# Fitting a nanobody to a polar patch on methyltransferase H

Acidic side chains and exposed backbone groups are comfortable in water, so a binder that covers them has to make up for the water it displaces. That was the problem at this site on ribosomal RNA large subunit methyltransferase H from Holospora, where a helix leads into a strand and greasy side chains lie scattered among polar ones.

Target sequence: MIRWTIYAGGKIKSPWDDVCKTYLKRLGSLVVLQEIEGKQWKRIIKLKSQIWVVLDHKGVQYSSQDLWKKLDTLMPHHLCFFIGESYGIPEYILDQSNEMWSFGLMTWPHIFARAMLLEQLYRKILAQTNHPYSCT

Starting nanobody: EVQLVESGGGLVQPGRSLTLSCAASGSIDSNHALGWYRQAPGKQRELVAAIRSGETTYADSVKGRFTISRDNAKNSIYLQMNSLRPEDTALYYCARLFNLGGPARYWGQGTQVTVSS

Modelled complex:
Amino acid sequence: MIRWTIYAGGKIKSPWDDVCKTYLKRLGSLVVLQEIEGKQWKRIIKLKSQIWVVLDHKGVQYSSQDLWKKLDTLMPHHLCFFIGESYGIPEYILDQSNEMWSFGLMTWPHIFARAMLLEQLYRKILAQTNHPYSCT
Amino acid sequence: EVQLVESGGGLVQPGRSLTLSCAASGSIDSNHALGWYRQAPGKQRELVAAIRSGETTYADSVKGRFTISRDNAKNSIYLQMNSLRPEDTALYYCARLFNLGGPARYWGQGTQVTVSS
Repeated sequence: MIRWTIYAGGKIKSPWDDVCKTYLKRLGSLVVLQEIEGKQWKRIIKLKSQIWVVLDHKGVQYSSQDLWKKLDTLMPHHLCFFIGESYGIPEYILDQSNEMWSFGLMTWPHIFARAMLLEQLYRKILAQTNHPYSCT
Repeated sequence: EVQLVESGGGLVQPGRSLTLSCAASGSIDSNHALGWYRQAPGKQRELVAAIRSGETTYADSVKGRFTISRDNAKNSIYLQMNSLRPEDTALYYCARLFNLGGPARYWGQGTQVTVSS
């Protein structure tokens, strides 16, 4: 059952996409990542059961443990994450978003933001199983 | 698009109560954070209170005196301000926030609260 959907602006190429593919494989059916360009943003429709989370440097910063607690508080909902391209997140998405999260005060290329999000989701799953690698 | 319209401001004596209202329109549900900010003359705008899905937060300066509430049927939030002090004098803004602590995405026009003898 899909728990997390990631809408990421633009396309990325090897070697940068290899990191994301690795985490996507590890996460399996729990996560879907869709690369979005241009007018495709306007075709994304918010469902009542969804929580929309924008990744932006102006968002709330969490430690990994606090992020995992936040994910637990939102768990009944299907979480949709939005990662912009060079021109940021469209107003249509921002207008409907419920949350804004940050990986720090620095701006990050969207390529790294995808990998960082996927890694955090993977560690969340490992933490639920008390797996030793969740502690890094 | 979201629109926020505040009401209920006015002149009130110290120790009295006042209720602010904010009507929201557009795509808003209980999972969107709504809240109140205020800006006193010469000071920075500060978060007063916010609410999302029953979860609330308050500035330390208003805890125990102010209560935020939400009516999802009317798509409105309210700020009950009790035991008002001259220091609460400010322009009060309704806001739609990304998180309970901010940042704000949309602002209302503001309603003035003046606490004076």

All structures and outcomes here were computed, and none was measured in an experiment. Residues are numbered sequentially along each chain, without an antibody numbering scheme. The nanobody's binding loops are CDR1, CDR2 and CDR3, and each variant was built from the running best and compared with it.

## 1. H32F

In CDR1, the binder's His32 hydrogen-bonded to the backbone of target Gln96 and Ser97, and both bonded to and rested on Asn98. Replacing it with phenylalanine was predicted to strengthen binding.

Phe32 gave up those hydrogen bonds and lay against Gln96 and Asn98, while binder Asn99 gained a hydrogen bond to target Glu99. Ring packing may have mattered more here than polar contacts. H32F was carried forward.

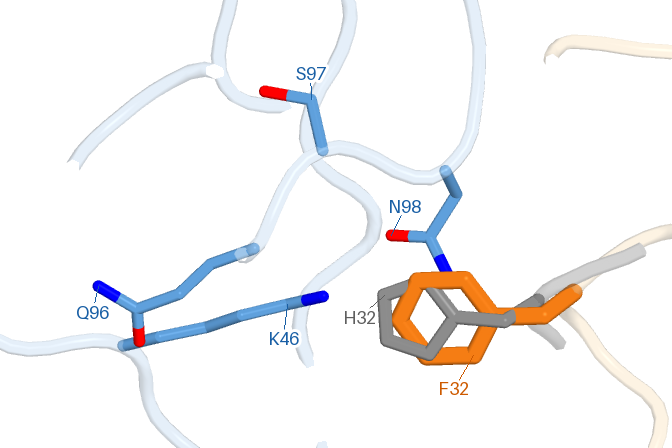
H32F, with the old side chain in gray, the new one in orange, and target Lys46, Gln96, Ser97 and Asn98 in blue. Here and below, any dashes link polar atoms that lie close in one sampled model; the text goes by what most predictions agree on, which may be fewer bonds.

## 2. D29T

The binder's Asp29, also in CDR1, had no lasting contact with the target before it became threonine. Predicted affinity fell sharply.

The variant could not be placed reliably on the target. The contacts do not explain this, though aspartate may help to shape the loop.

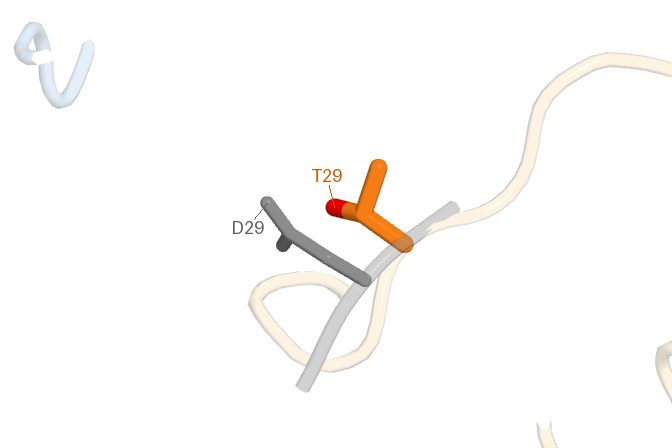
D29T, with no target residue near enough to be drawn.

## 3. R105Y

Tyrosine replaced the binder's Arg105 in CDR3, which formed salt bridges with target Glu91 and Asp95, hydrogen-bonded to the Glu91 backbone and leaned on Leu94. The variant ranked far lower.

No dependable binding arrangement emerged. Tyrosine offers bulk but no positive charge, so it probably left the helix's acidic side chains without a suitable partner.

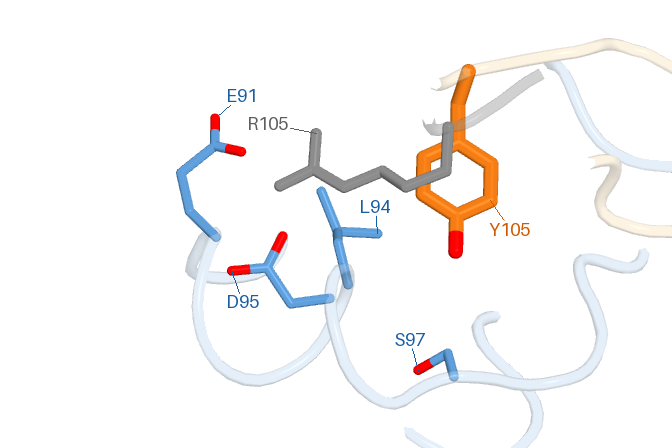
R105Y, overlaid on the earlier design's pose beside target Glu91, Leu94, Asp95 and Ser97.

## 4. R52Q

In CDR2, the binder's Arg52 made a salt bridge with target Glu99 but sat near the like charge of Lys70. Glutamine was predicted to be tolerated, with little change in rank.

Gln52 hydrogen-bonded to Glu99. Binder Phe98 and Pro103 gained packing against target Leu94 and Met100, respectively, while binder Asn99 lost its Val60 contact and its hydrogen bond to Glu99. Removing an attraction and a repulsion together may have balanced out. The running best kept arginine.

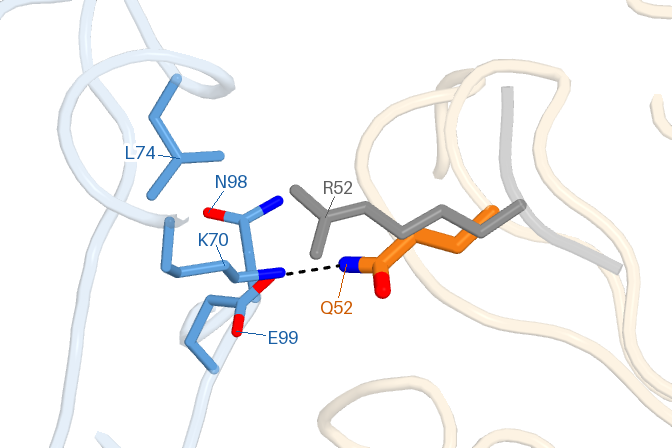
R52Q near target Lys70, Leu74, Asn98 and Glu99.

## 5. N99K

The binder's Asn99 in CDR3 nestled against target Val60 and Glu99 and hydrogen-bonded to Tyr62 and Glu99. Substituting lysine was predicted to weaken binding greatly.

The modelled complex was too uncertain to read. Despite the nearby glutamate, a long, charged side chain may have been hard to accommodate.

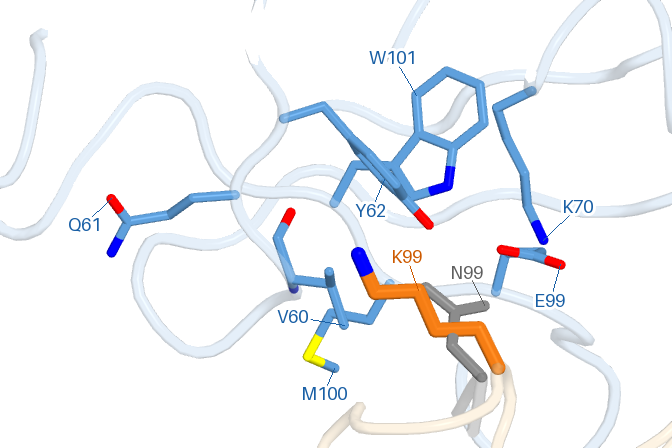
N99K, superimposed on the earlier design's pose among target residues including Val60, Tyr62, Lys70 and Glu99.

## 6. R52H

Histidine took the place of binder Arg52, still paired with target Glu99 and close to Lys70. Predicted affinity stayed about level.

His52 hydrogen-bonded to Glu99, while binder Asn99 lost its own bond to that residue. As with glutamine, a polar partner seemed to serve about as well as a salt bridge. The substitution was not kept.

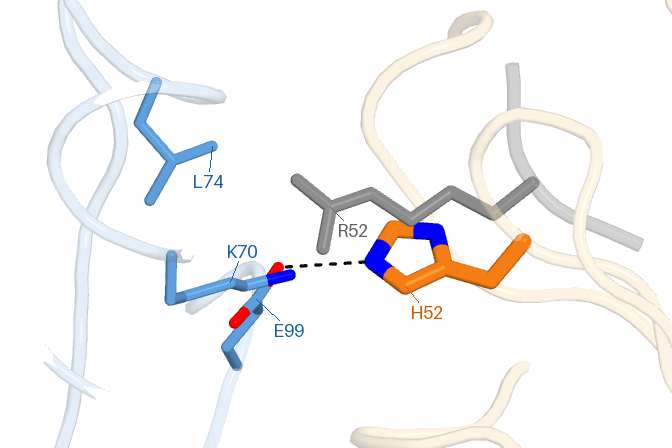
R52H beside target Lys70, Leu74 and Glu99.

## 7. Y106F

The binder's Tyr106 in CDR3 lay against target Asp95 and hydrogen-bonded to it. Changing it to phenylalanine, which removes only the hydroxyl, was predicted to be advantageous.

The ring stayed on Asp95, although binder Arg96 lost its hydrogen bond to the backbone of target Leu94. Perhaps the hydroxyl had not repaid the cost of leaving water, but the contacts alone do not account for the gain. Y106F joined H32F in the running best.

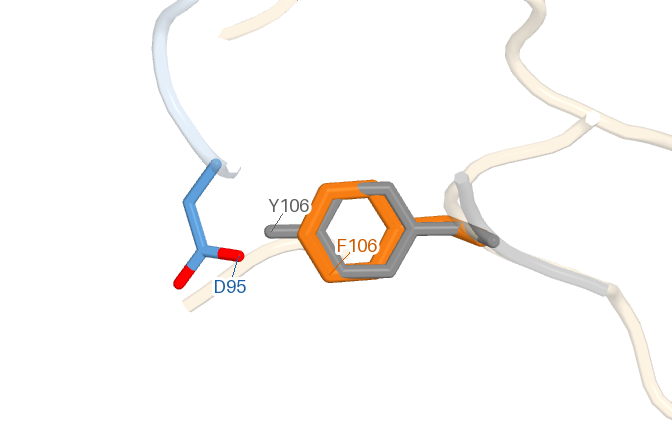
Y106F next to target Asp95.

## 8. F32H, R52Q and N99G

This variant changed every binding loop. Binder Phe32, resting on target Gln96, Ser97 and Asn98, reverted to histidine. Arg52, packed and paired with target Glu99 near Lys70, became glutamine, and Asn99, touching target Val60, became glycine. Predicted affinity rose substantially.

His32 lay against Gln96 and Asn98 and hydrogen-bonded to the Gln96 backbone, Gln52 bonded to Glu99, and Gly99 made a backbone-to-backbone hydrogen bond with Asn98. Having no side chain, glycine may have let CDR3 settle closer to the target's main chain. R52Q alone had changed little in an earlier background, but the credit cannot be assigned to any one substitution. All three were carried forward.

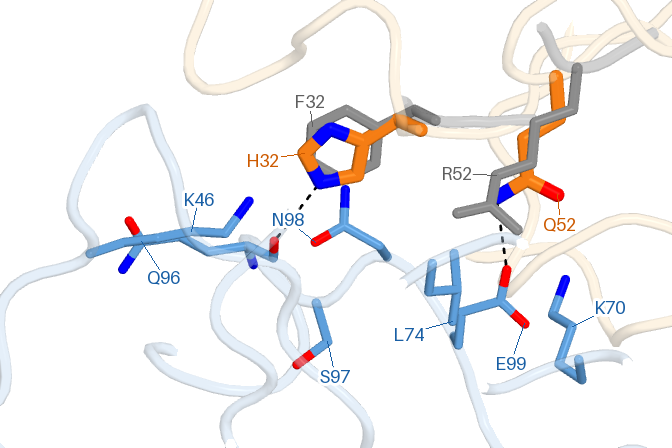
F32H and R52Q among target residues including Lys70, Gln96, Asn98 and Glu99.

## 9. H32Q, A33I and A104P

Glutamine replaced binder His32, which sat on target Gln96 and Asn98. Ala33 in CDR1 and Ala104 in CDR3, neither in regular contact with the target, became isoleucine and proline. The combination was far inferior by the score.

Gln32 bonded to the Gln96 and Ser97 backbone and touched Asn98, Ile33 grazed target Glu99, and Pro104 found no consistent partner. Binder Gln52 and Phe98 gained hydrogen bonds to target Lys70 and Met100, respectively. However, Gly99 lost its bond to Asn98, Phe98 left Leu94, and Phe106 left Asp95. This suggests that CDR3 shifted, though the cause was not isolated.

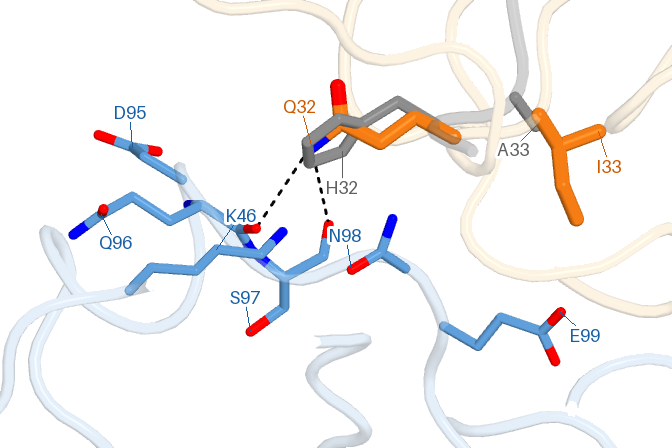
H32Q and A33I near target residues including Gln96, Ser97, Asn98 and Glu99.

## 10. H32A

The binder's His32, which covered target Gln96 and Asn98 and bonded to the Gln96 backbone, was trimmed to alanine. This variant ranked lower.

Ala32 only brushed Asn98, and neighboring binder Asn31 lost its backbone hydrogen bond to that residue. A methyl group was probably too small to fill the space that either ring had occupied.

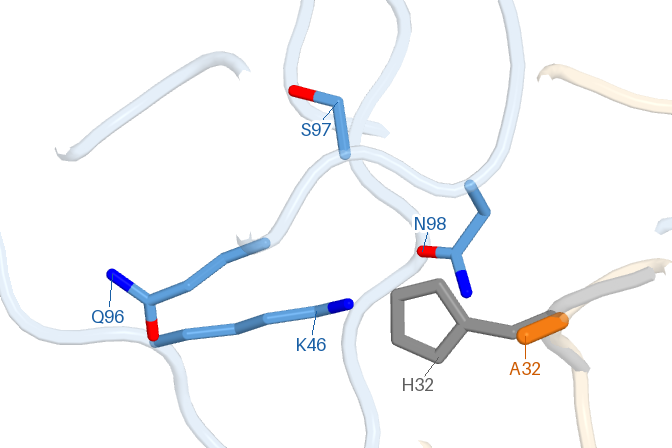
H32A with target Lys46, Gln96, Ser97 and Asn98.

## 11. R105E

Glutamate reversed the charge of binder Arg105, which paired with target Glu91 and Asp95 and lay along Leu94. The substitution was predicted to be severely damaging.

The nanobody had no well-defined position on the target. Repulsion between the new carboxylate and the acidic helix is the likely reason.

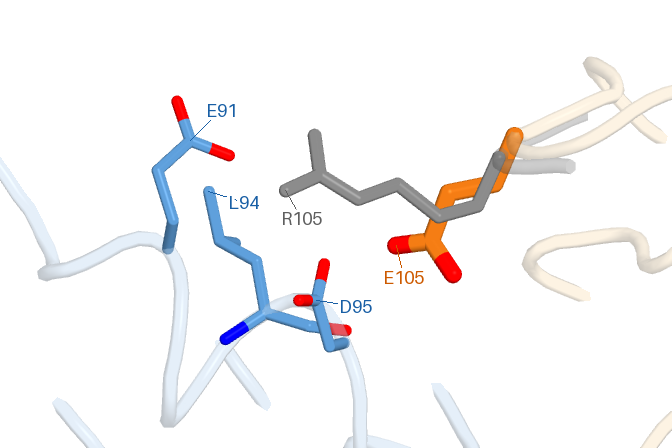
R105E, placed on the earlier design's pose with target Glu91, Leu94 and Asp95.

## 12. F98Y

In CDR3, the binder's Phe98 sat among target Leu94, Ser97, Glu99 and Met100. Tyrosine left predicted binding essentially unchanged.

Its ring kept the same neighbors and its hydroxyl could reach the Leu94 backbone, where a hydrogen bond appeared, but binder Arg105 lost its packing against Leu94. The gain and loss may have offset each other. Phenylalanine stayed in the running best.

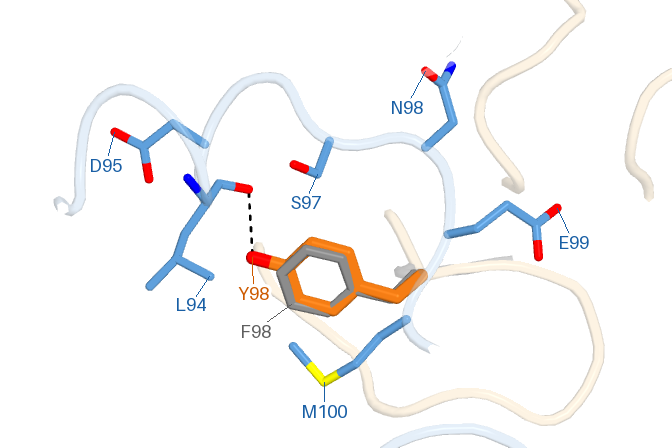
F98Y among target residues including Leu94, Ser97, Glu99 and Met100.

## 13. H32P

Proline replaced binder His32, the CDR1 partner of target Gln96 and Asn98. Predicted affinity fell steeply.

Pro32 made no persistent contact, and binder Asn31 lost both its packing against target Ile51 and its backbone bond to Asn98. Proline restricts the backbone and may have distorted the loop, which would explain why it fared worse than alanine.

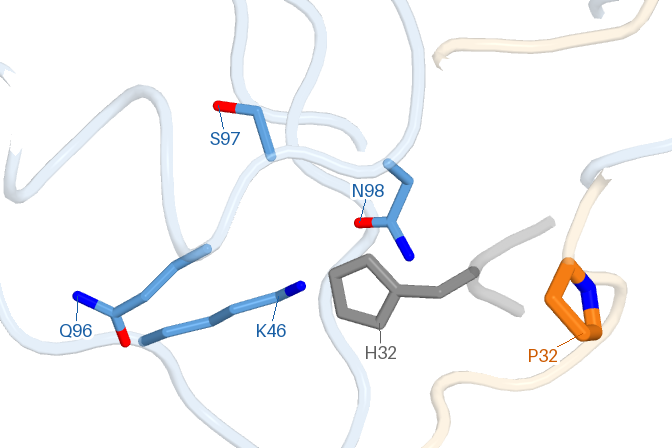
H32P beside target Lys46, Gln96, Ser97 and Asn98.

## 14. D29V, G99Q and L100M

Binder Asp29, lightly touching target Lys46 and Asn98, became valine. Gly99, bonded to the Asn98 backbone, became glutamine, and its CDR3 neighbor Leu100, skimming target Val60, became methionine. Together they ranked much lower.

Val29 just reached Asn98, and the new methionine had no stable contact. Gln99 pressed against target Val60 and Glu99 and hydrogen-bonded to Tyr62 and the target's Met100 backbone, but glycine's bond to Asn98 was gone. CDR1 rearranged its hydrogen bonds, and binder Asn31 left target Ile51. Either losing Asp29 or enlarging residue 99 could have contributed, in line with variants 2 and 5.

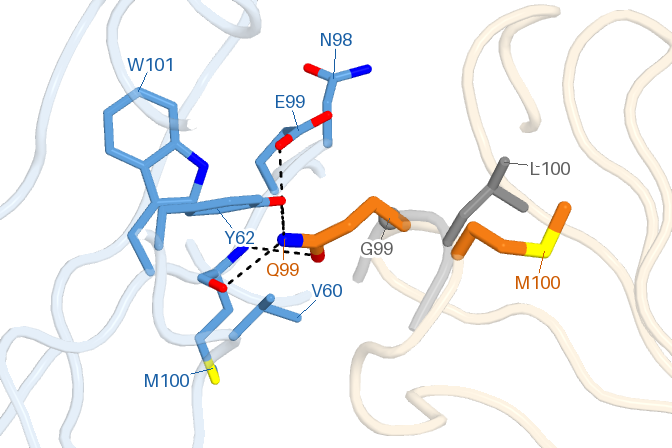
G99Q and L100M near target residues including Val60, Tyr62, Asn98 and Met100.

## 15. R96K, F98L and G102L

Within CDR3, lysine replaced Arg96, which hydrogen-bonded to the backbone of target Leu94, Asp95 and Ser97. Leucines replaced Phe98, seated among target Leu94, Ser97, Glu99 and Met100, and Gly102, which grazed target Val60. The set was predicted to weaken binding markedly.

Lys96 kept only the Asp95 bond and Leu98 only the Met100 contact, while Leu102 lay against target Gly59 and Val60. Binder His32 and Gln52 gained bonds to Asn98, but Gly99 lost its own, and Gln52 let go of Glu99. Lysine probably could not match arginine's spread of hydrogen-bond donors, nor leucine the ring's broad face, although these effects were not separated.

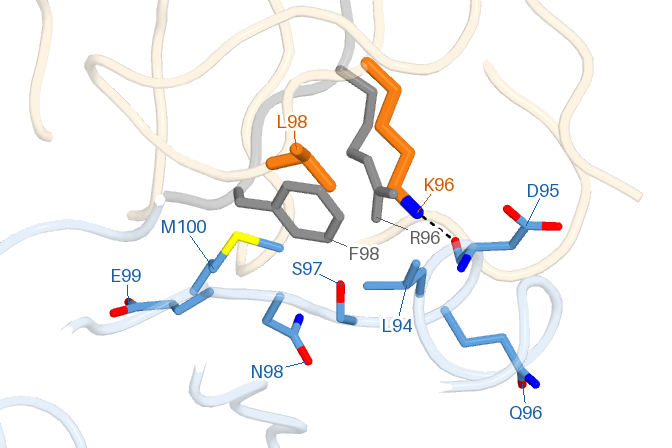
F98L and R96K with the target stretch from Leu94 to Met100.

## 16. R105A

The binder's Arg105, salt-bridged to target Glu91 and Asp95 and resting on Leu94, was shortened to alanine. By the score, the variant was greatly inferior.

Ala105 had no sustained contact, and a new backbone hydrogen bond between binder Phe98 and target Met100 evidently did not compensate. With tyrosine and glutamate also ranking far lower, a long, positive side chain seems to be what suited this position.

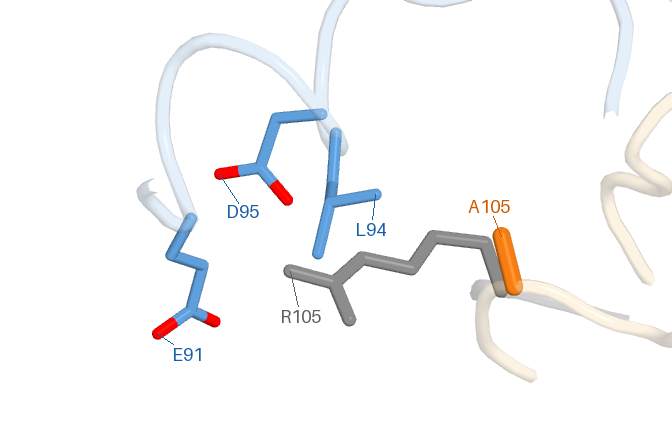
R105A near target Glu91, Leu94 and Asp95.

## What the predictions favor

The overall best was variant 8, which differed from the start by R52Q, N99G and Y106F. It ranked far higher than the starting nanobody, and its interface was modelled with confidence.

Final sequence: EVQLVESGGGLVQPGRSLTLSCAASGSIDSNHALGWYRQAPGKQRELVAAIQSGETTYADSVKGRFTISRDNAKNSIYLQMNSLRPEDTALYYCARLFGLGGPARFWGQGTQVTVSS

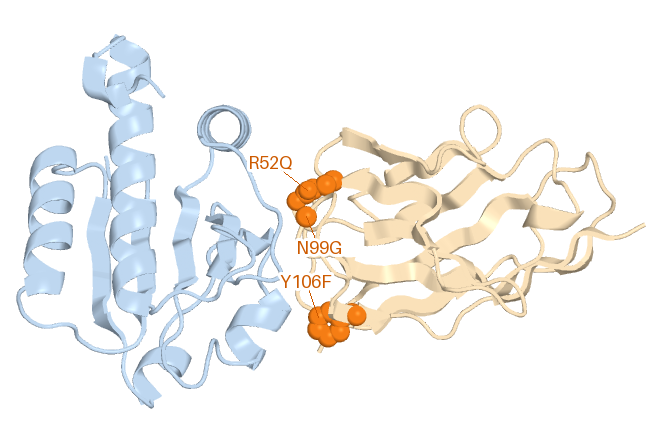
The final complex, with the target in pale blue, the binder in pale orange and the side chains that differ from the start as orange spheres.

The predictions favor a binder whose CDR3 carries most of the interface. Arg105 supplies positive charge to target Glu91 and Asp95, and Arg96 donates hydrogen bonds to the backbone at the helix's end. An aromatic ring at binder position 98, phenylalanine or tyrosine, covers target Leu94 and Met100, while phenylalanine is preferred to tyrosine at 106. Glycine at 99 appears to suit a backbone contact with target Asn98, though it was tried only in combination.

In the other loops, the predictions favor a ring at 32 against target Gln96 and Asn98, with Asn31 reaching target Ile51. Position 52 accepts several polar partners for target Glu99. The changes to avoid are removing or reversing the charge at 105, alanine or proline at 32, lysine and perhaps other long side chains at 99, and replacing Asp29, which seemed to matter despite hardly meeting the target.